The target was a bacterial NAD(P)-dependent dehydrogenase of the short-chain alcohol dehydrogenase family, possibly a single domain of the full protein.

Target sequence: MDVLINSAGIAALAPAEELSLDAWNRTMAVNLSGTFFMSQAVGRHMLAAGRGKIINLASQAASVGLVEHAAYCASKAGVVGLTKVLATEWAGRGVTANCISPTVVLTDLGRKAWAGEKGEAAKREIPVGRFALPREVAGAALFLASGASDMINGADLVVDGGYTIR

The starting design, a 71-residue minibinder, was: MYSIKAEEERDGGYVFFPLTISDDDGDEVEITVVFPDDDDDESKVMKKIFKELFKLIKEAVRRRQRRRRRR

Predicted starting complex, target first:
């Protein structure tokens, strides 16, 4: 296996004081622990082969506090952190590890949920003025999977229209 | 000539989607996408991103095949 893309992500939304232990544990297990142990299992094979690229989907939630996203934010910040450890430990053996951190990614379901003033207000917080498209995140993943990214290691490739730099 | 193989596997609460890109010289690249096996809204977004990745790979392969045929 030459490239691993971990797309683990679930979200259990609740006010921080109302988030259940079960929702917290499930979010951390899938998003954080799942990403690490998959990277570990595949990473053993990549290290034996002396080559590999790991790409972990994080989120803008890794770097900003989103209302009602306590477990999600914690899990995605953890993914950025663990990716730096993998990048540091494995690069001398030919394996790189990077993150992608998108903003809201617009889907058919998301288009309805973000309709109206709520969605327009959210877009105004993004300097580019719109949500990301699935193909724009896919393009970032394809770049990081390619040899053109061989010197990119331990990075978080932000695909958010400038949201998190303000 | 390039070929693309893709085969969905489900295991341990995850979906594995290995993509293998091979050429006639025997060079091979395997890209595996892994996402949770569930119906969560966030997981649906991740699946959509993966579908677009597969499209971009197919487009890149078709461009290379056309370029080789013109030679």
């Amino acid at each position: 296996m030459d490239v691993l893309i971990n797309s683990a992500g679930i979200a259990a939304l609740a006010p921080a004081e109302e988030l259940s232990l079960d929702a917290w544990n499930r979010t951390m297990a899938v998003n954080l622990s799942g990403t690490f142990f998959m990277s570990q299992a595949v990473g053993r094979h990549m290290l034996a082969a002396g080559r590999g690229k790991i790409i972990n989907l994080a989120s803008q939630a890794a770097s900003v506090g989103l209302v009602e996203h306590a477990a999600y934010c914690a899990s995605k910040a953890g993914v950025v952190g663990l990716t730096k450890v993998l990048a540091t430990e494995w690069a001398g053996r030919g394996v790189t590890a990077n993150c992608i951190s998108p903003t809201v990614v617009l889907t058919d379901l998301g288009r309805k949920a973000w309709a109206g003033e709520k969605g327009e207000a959210a877009k105004r917080e993004i300097p580019v003025g719109r949500f990301a498209l699935p193909r724009e995140v896919a393009g970032a993943a394809l770049f990081l999977a390619s040899g053109a990214s061989d010197m990119i290691n331990g990075a978080d490739l932000v695909v958010d229209g400038g949201y998190t730099i303000r | 000539m390039y070929s693309i193989k893709a085969e969905e596997e489900r295991d341990g609460g995850y979906v594995f989607f290995p993509l293998t890109i091979s050429d006639d010289d025997g060079d091979e690249v395997e890209i595996t996408v892994v996402f949770p096996d569930d119906d969560d809204d966030e997981s649906k977004v991740m699946k959509k991103i993966f579908k677009e990745l597969f499209k971009l790979i197919k487009e890149a392969v078709r461009r290379r095949q056309r370029r080789r045929r013109r030679r």

The site ran along the target's N-terminal strand and the following loop, from Met1 to Ile10, and extended to neighbouring helices and loops. The binder's third strand paired with that target strand, its second strand reached target Met38, and its helix lay across a surface stretching from target Tyr72 to Leu142.

All structures and binding effects described here were predicted by computation, not measured. Each step introduced mutations into the best binder so far, called the template.

## Step 1: positions 42 and 53

Glu42→Arg and Leu53→Asp changed the binder's helix. Glu42 had contacted target Gly9 and Ile10 and hydrogen-bonded to Tyr72, while Leu53 had rested on target Leu142. The variant was predicted to be a far weaker binder and was discarded. It could not be placed reliably on the target. Putting a carboxylate against a leucine probably carried a cost, although the charge reversal at 42 may also have contributed.

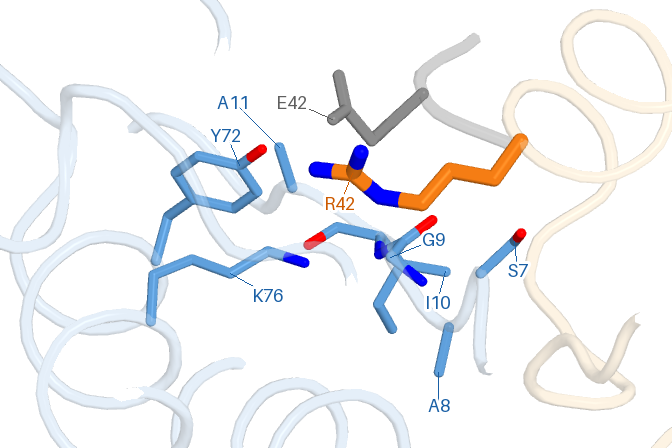
Glu42→Arg overlaid on the earlier design's pose near target Gly9, Ile10, Tyr72 and Lys76, with the old side chain gray, the new one orange and target residues blue. Dashes in these pictures mark polar contacts in a single prediction; some don't hold up in repeat predictions, and the text doesn't count them.

## Step 2: positions 17 and 18

Phe17→Ala and Pro18→Glu replaced second-strand residues that had no consistent target contact. The pair improved predicted binding, and the variant became the template. Neither new residue engaged the target, but binder Glu52 gained a salt bridge to target Arg135 amid other small shifts. The benefit was probably indirect, perhaps because removing proline restored a backbone NH to the strand.

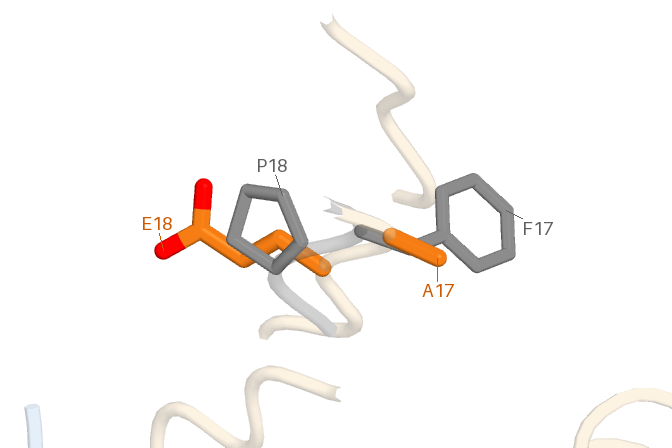
Phe17→Ala and Pro18→Glu, with no target residue close enough to be drawn.

## Step 3: positions 30 and 32

Glu30→Lys and Thr32→Leu lay in the pairing strand. Both old residues had touched target Met1, and their backbones had hydrogen-bonded along target Asp2, Val3 and Ile5. With these mutations included, the binder was expected to outbind the template, and both were kept. The pairing persisted, and Leu32 additionally reached target Leu4. Extra nonpolar burial was a plausible cause, as was removing a negative charge near target Asp2.

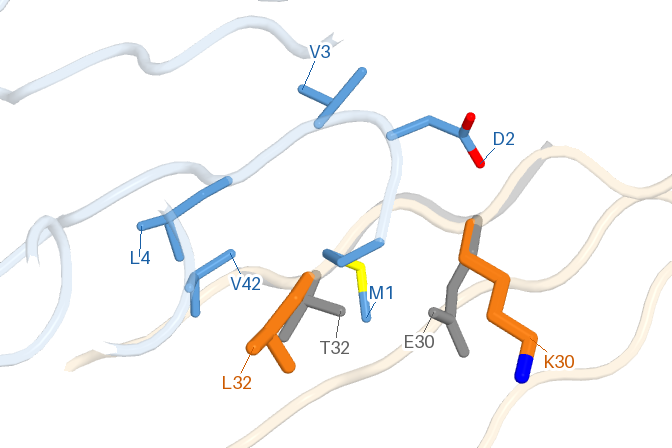
Thr32→Leu and Glu30→Lys beside target Met1, Asp2, Val3, Leu4 and Val42.

## Step 4: positions 48 and 65

Lys48→Glu and Gln65→Glu added acidic residues to the helix. Lys48 had leaned on target Thr107 and Pro134, whereas Gln65 had no lasting contact. In the modelled complex the variant seemed no different as a binder, so the template stood. Glu48 touched the same residues and Glu65 remained free, suggesting that the contact at 48 did not depend on charge.

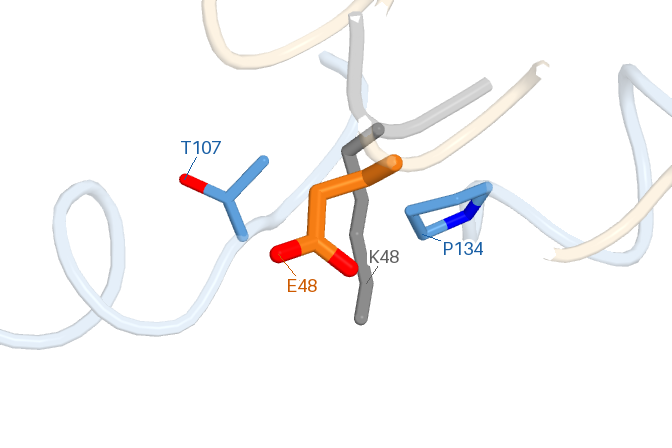
Lys48→Glu beside target Thr107 and Pro134.

## Step 5: positions 32 and 56

Leu32→Trp and Leu56→Ser replaced two leucines, the first lying against target Met1 and Leu4, the second against target Arg135 and Ala138. Together they severely impaired predicted binding and were dropped. Trp32 traded target Leu4 for Val42, Ser56 only grazed target Leu142, and binder Glu52 lost its salt bridge. An oversized ring, lost nonpolar cover along the helix, or both could have been responsible.

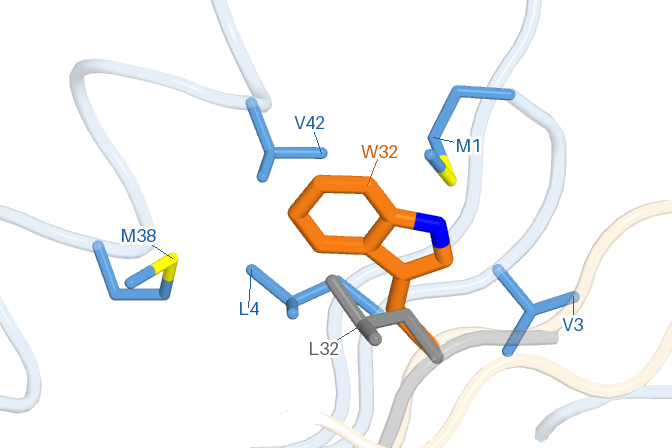
Leu32→Trp among target Met1, Val3, Leu4, Met38 and Val42.

## Step 6: positions 14 and 28

Tyr14→Arg and Glu28→Asn altered peripheral residues. Tyr14 had brushed target Ala29, Val30 and Gly34, and Glu28 had brushed target Asp2. The variant was expected to track the template closely and was not adopted. Arg14 lay loosely by target Gly34 and Met38, and Asn28 by Asp2. Such glancing contacts probably contributed little.

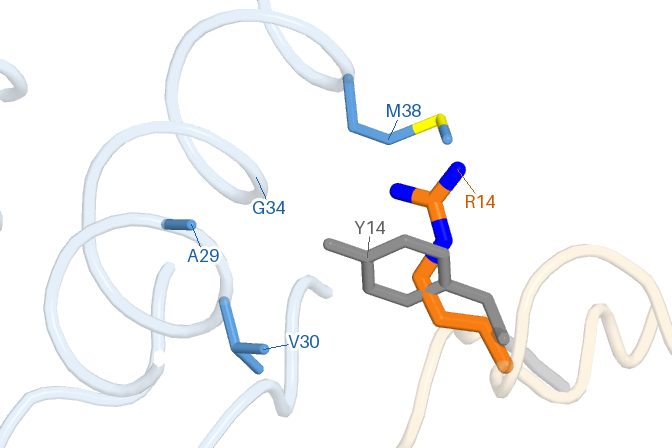
Tyr14→Arg near target Ala29, Val30, Gly34 and Met38.

## Step 7: positions 32 and 33

Leu32→Phe and Val33→Ala changed adjacent residues of the pairing strand. Leu32 had contacted target Met1 and Leu4, and Val33 target Ile5. Modelled with the target, the variant appeared to be a weaker binder and was rejected. Phe32 kept leucine's contacts, but Ala33 scarcely reached target Ile5, and binder Glu18 and Lys30 no longer packed against target Met1. Alanine's smaller size and poorer strand preference may explain the decline, though crowding by the ring was also possible.

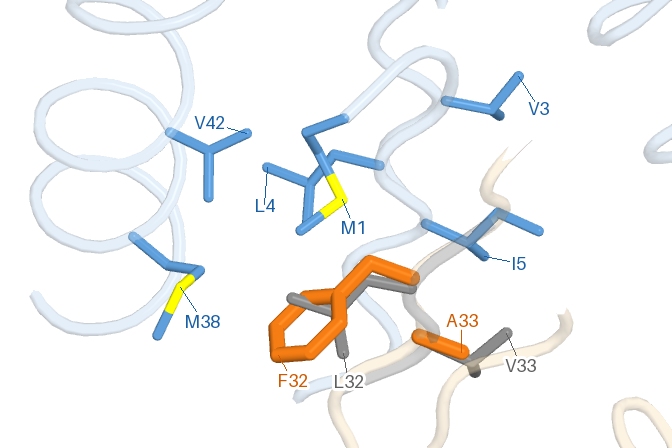
Leu32→Phe and Val33→Ala facing target Met1, Leu4, Ile5, Met38 and Val42.

## Step 8: positions 32 and 35

Leu32→Met and Phe35→Asn replaced side chains that had met target Met1 and Leu4, and target Ser7, respectively. They did not move predicted binding, and the template was retained. Met32 reproduced leucine's contacts, Asn35 hydrogen-bonded to target Ser7, and binder Ser43 gained hydrogen bonds to target Gly9. A flexible nonpolar chain apparently sufficed at 32, while the serine accepted a polar neighbour.

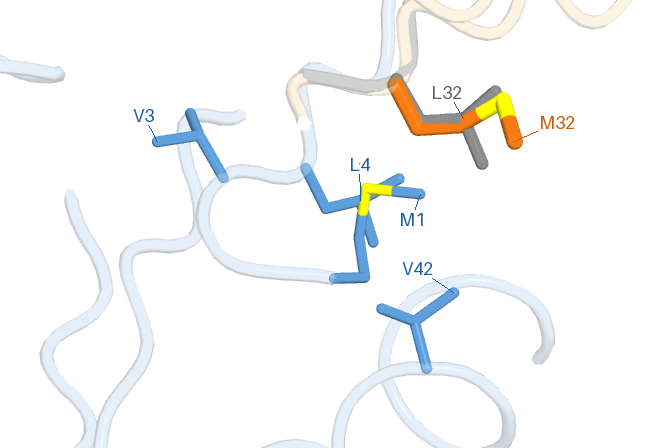
Leu32→Met beside target Met1, Val3, Leu4 and Val42.

## Step 9: positions 30 and 44

Lys30→Gln and Lys44→Arg exchanged two lysines. Lys30 had touched target Met1 and paired with Asp2 and Val3, and Lys44 had touched target Leu109. With both included, the binder was predicted to match the template, which remained in place. Both new residues preserved these contacts. A positive charge at 30 thus seemed unnecessary, consistent with hydrogen bonds made through the backbone.

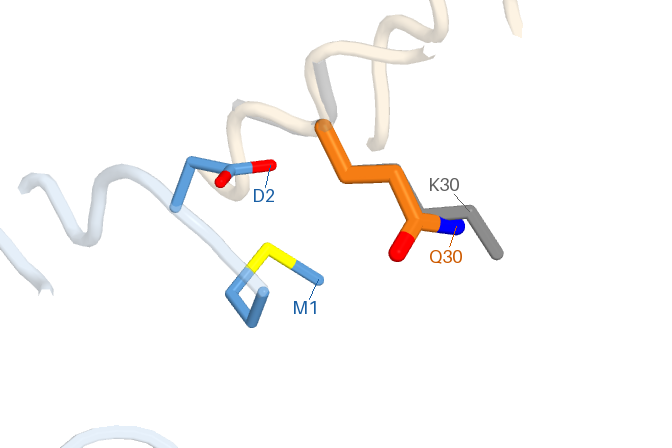
Lys30→Gln beside target Met1 and Asp2.

## Step 10: positions 16 and 17

Phe16→Gln and Ala17→Pro modified the second strand, where Phe16 had covered target Met38 and Ala17 had no stable contact. The modelled variant was seemingly a weaker binder and was set aside. Gln16 hardly reached target Met38, Pro17 stayed off the interface, and binder Glu52 lost its salt bridge. Aromatic rings suit methionine, so that loss probably mattered, but proline may also have distorted the strand.

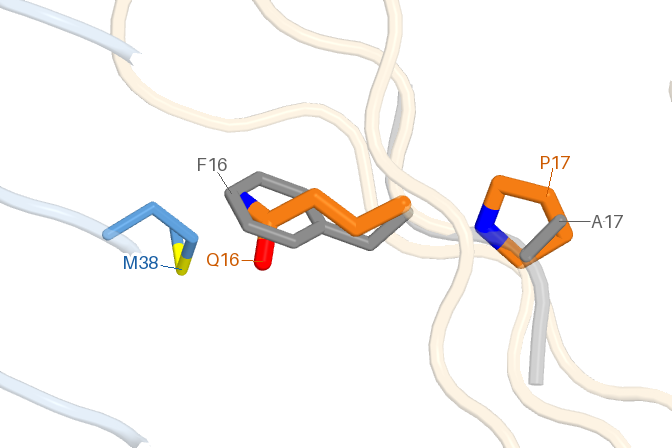
Phe16→Gln and Ala17→Pro near target Met38.

## Step 11: positions 29 and 59

Val29→Asp and Glu59→Tyr replaced a valine resting on target Asp2 and a glutamate at the fringe of target Arg135. The pair impaired predicted binding and was not kept. Asp29 brought its charge close to target Asp2, Tyr59 found no steady partner, and the salt bridge from binder Glu52 disappeared. Repulsion from the short aspartate side chain was one possible cause, and weaker attraction to target Arg135 another.

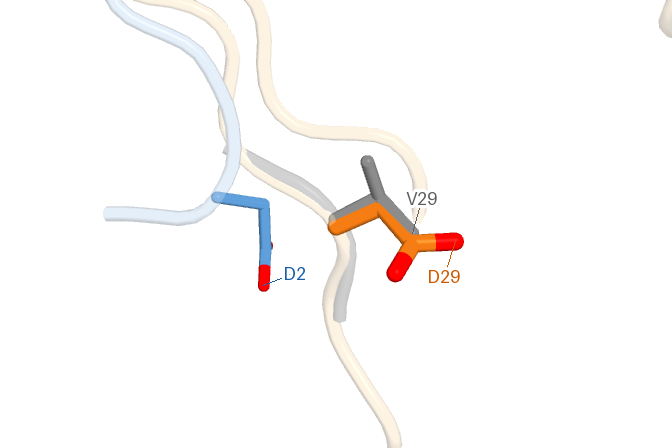
Val29→Asp beside target Asp2.

## Step 12: positions 29 and 36

Val29→Phe and Pro36→Leu flanked the paired segment. Val29 had contacted target Asp2, and Pro36 target Ala8, Ile10 and Val30. The binder carrying both was expected to outbind the template and replaced it. Phe29 extended to target Val3, while Leu36 kept Ala8 and Val30 but left Ile10. Binder Val34 gained a hydrogen bond to target Ser7, and binder Tyr14 and Ile31 picked up target Ala8 and Ile5, respectively. Some peripheral contacts were lost. Added nonpolar surface or a freer strand end may have improved the fit.

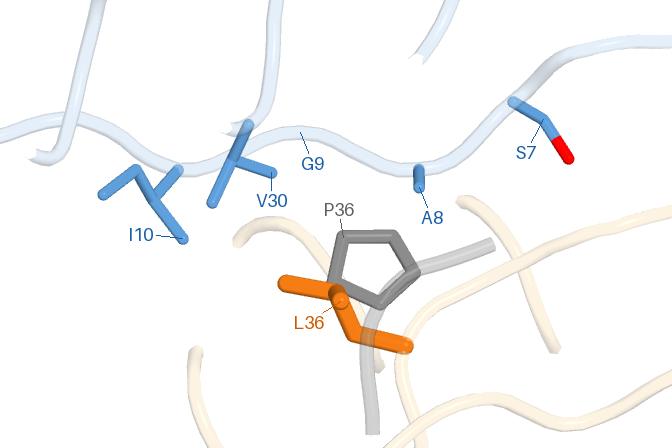
Pro36→Leu near target Ser7, Ala8, Gly9, Ile10 and Val30.

## Step 13: positions 42 and 48

Glu42→Asp and Lys48→Glu altered the helix. Glu42 had engaged target Gly9, Ile10 and Tyr72, and Lys48 target Pro134. The variant seemed an equivalent binder in the model and was not carried forward. Asp42 lost the tyrosine hydrogen bond and only skimmed target Gly9 and Ala11, while Glu48 added target Thr107. That hydrogen bond therefore appeared dispensable, at least in this combination.

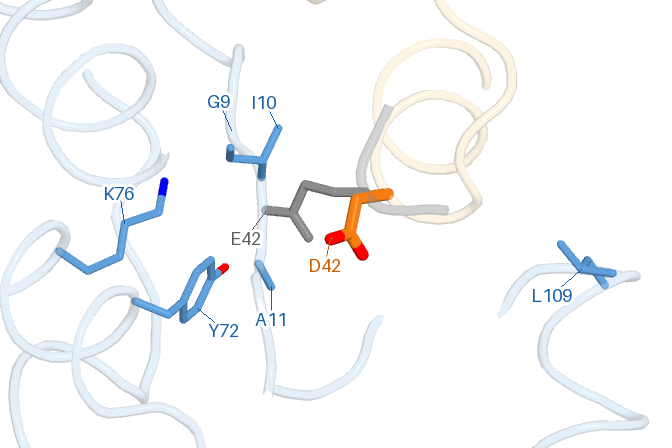
Glu42→Asp near target Gly9, Ile10, Ala11, Tyr72 and Lys76.

## Step 14: positions 44 and 48

Lys44→Arg and Lys48→Glu replaced one lysine that now lacked a steady contact and another that touched target Pro134. Predicted binding was essentially unaffected, leaving the template unchanged. Arg44 reached target Leu109 and Glu48 added Thr107. These contacts may have been too exposed to contribute much.

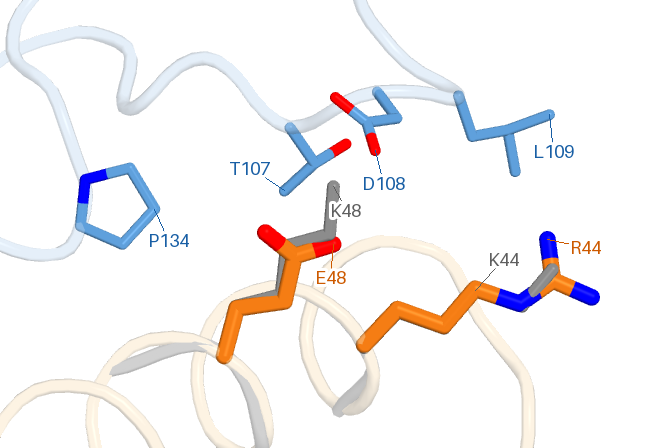
Lys48→Glu and Lys44→Arg near target Thr107, Asp108, Leu109 and Pro134.

## Step 15: positions 31 and 44

Ile31→Thr and Lys44→Ala introduced smaller side chains. Ile31 had sat against target Val3 and Ile5, while Lys44 had no regular partner. The resulting binder was predicted to keep pace with the template and was not adopted. Thr31 held both contacts, probably because it shares isoleucine's β-branching, and Ala44 came only marginally near target Thr107 and Leu109.

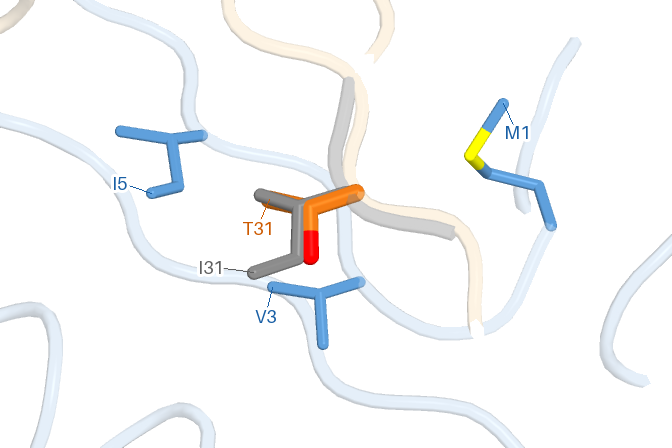
Ile31→Thr beside target Met1, Val3 and Ile5.

## Step 16: positions 18 and 31

Glu18→Ala and Ile31→Phe replaced residues touching target Met1, and target Val3 and Ile5, respectively. The modelled variant appeared neither stronger nor weaker as a binder, and the template stood. Ala18 withdrew from the target, while Phe31 kept target Val3 and exchanged Ile5 for Ala145. Position 31 seemingly had room for a ring, and the glutamate at 18 seemed inessential.

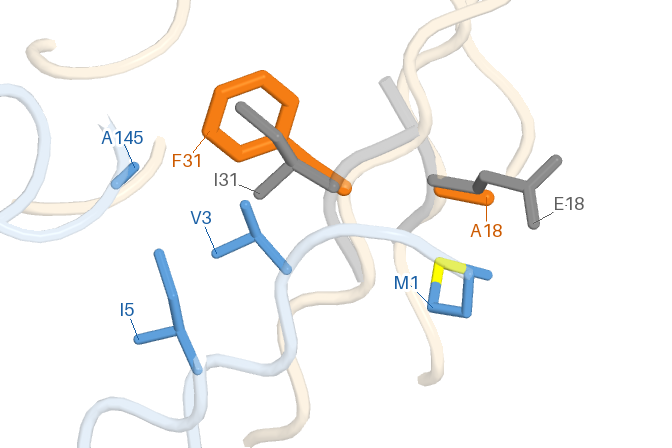
Ile31→Phe and Glu18→Ala near target Met1, Val3, Ile5 and Ala145.

## Step 17: positions 18 and 29

Glu18→Thr and Phe29→Glu removed side chains lying on target Met1, and on target Asp2 and Val3, respectively. They made no clear difference to predicted binding and were not retained. Thr18 only brushed target Met1, and Glu29 contacted Asp2 alone. Being longer than aspartate, glutamate may have held its charge clear of that residue. The apparent dispensability of the ring pointed toward Leu36 as the likelier contributor in step 12, without establishing it.

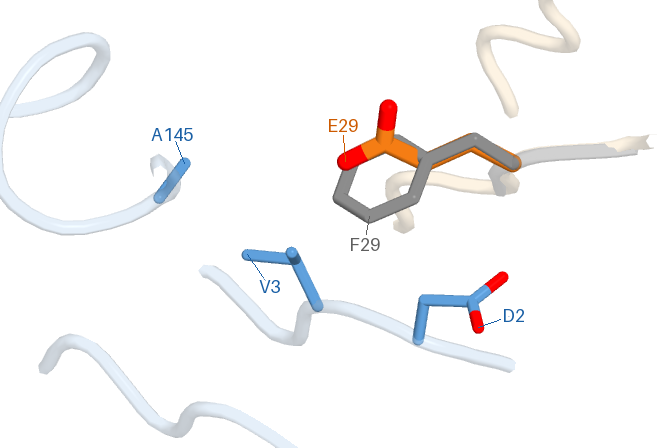
Phe29→Glu near target Asp2, Val3 and Ala145.

## Step 18: positions 41 and 57

Asp41→Val and Ile57→Met changed the helix, where Asp41 had no persistent target contact and Ile57 had just reached target Leu142. With these mutations, the binder was expected to perform like the template, which was kept. Val41 remained off the interface, and Met57 settled against target Leu142. Why the fuller contact brought no predicted gain was unclear.

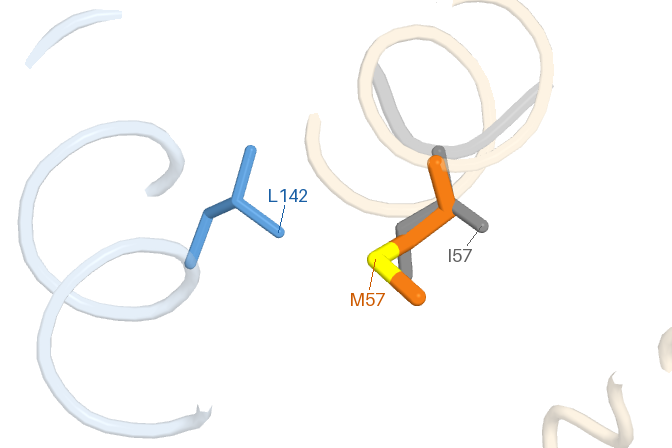
Ile57→Met beside target Leu142.

## Step 19: positions 45 and 48

Val45→Ala and Lys48→Glu replaced helix residues that had contacted target Val105 and Thr107, and target Pro134, respectively. In the model the variant seemed to bind much as the template did, and it was not adopted. Ala45 largely lost its contacts. Glu48 added target Thr107 and hydrogen-bonded to the backbone of Asp108, although it approached that residue's negative charge. Binder Ile49 reached target Val105, and binder Glu42 formed a salt bridge with target Lys76, so gains may have offset losses.

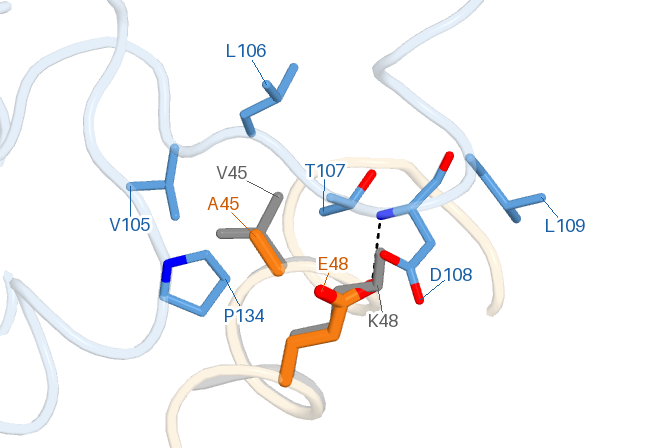
Lys48→Glu and Val45→Ala near target Val105, Thr107, Asp108 and Pro134.

## The final design

The best design came from step 12 and carried Phe17→Ala, Pro18→Glu, Val29→Phe, Glu30→Lys, Thr32→Leu and Pro36→Leu. It was predicted to bind far better than the starting design, with a confidently modelled interface.

Final sequence: MYSIKAEEERDGGYVFAELTISDDDGDEFKILVVFLDDDDDESKVMKKIFKELFKLIKEAVRRRQRRRRRR

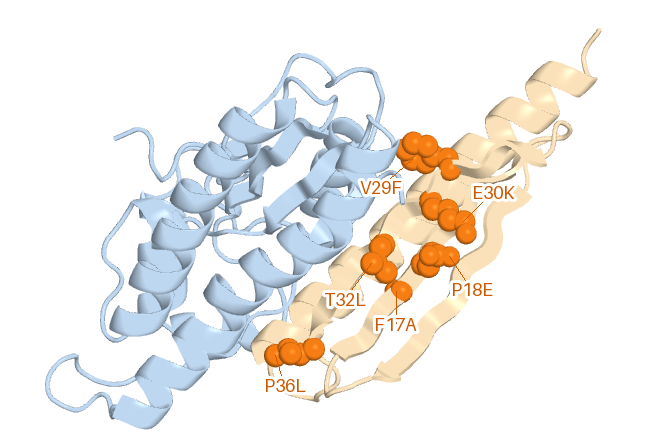
The whole final complex, with the target pale blue, the binder pale orange and side chains that differ from the start shown as orange spheres.

## What the predictions favored

The predictions favored a binder whose residues 30 to 34 paired through the backbone with the target from Asp2 to Ala8, supported by nonpolar side chains. These were leucine or methionine at 32 against target Met1 and Leu4, valine at 33 against Ile5, leucine at 36 against Ala8 and Val30, and phenylalanine at 16 and valine at 34 against Met38. On the helix, the best design placed Ile49, Leu53 and Leu56 over the nonpolar patch formed by target Pro134, Val137, Ala138 and Leu142, with binder Glu52 beside target Arg135. Binder positions 18, 30, 31, 44 and 48 accepted varied side chains.

Because mutations came in pairs, the liabilities remained inferences. The predictions argued against aromatic rings at 32, alanine at 33, proline in the second strand, aspartate at 29 beside target Asp2, arginine at 42, tyrosine at 59, and polar replacements for the nonpolar residues at 16, 53 and 56.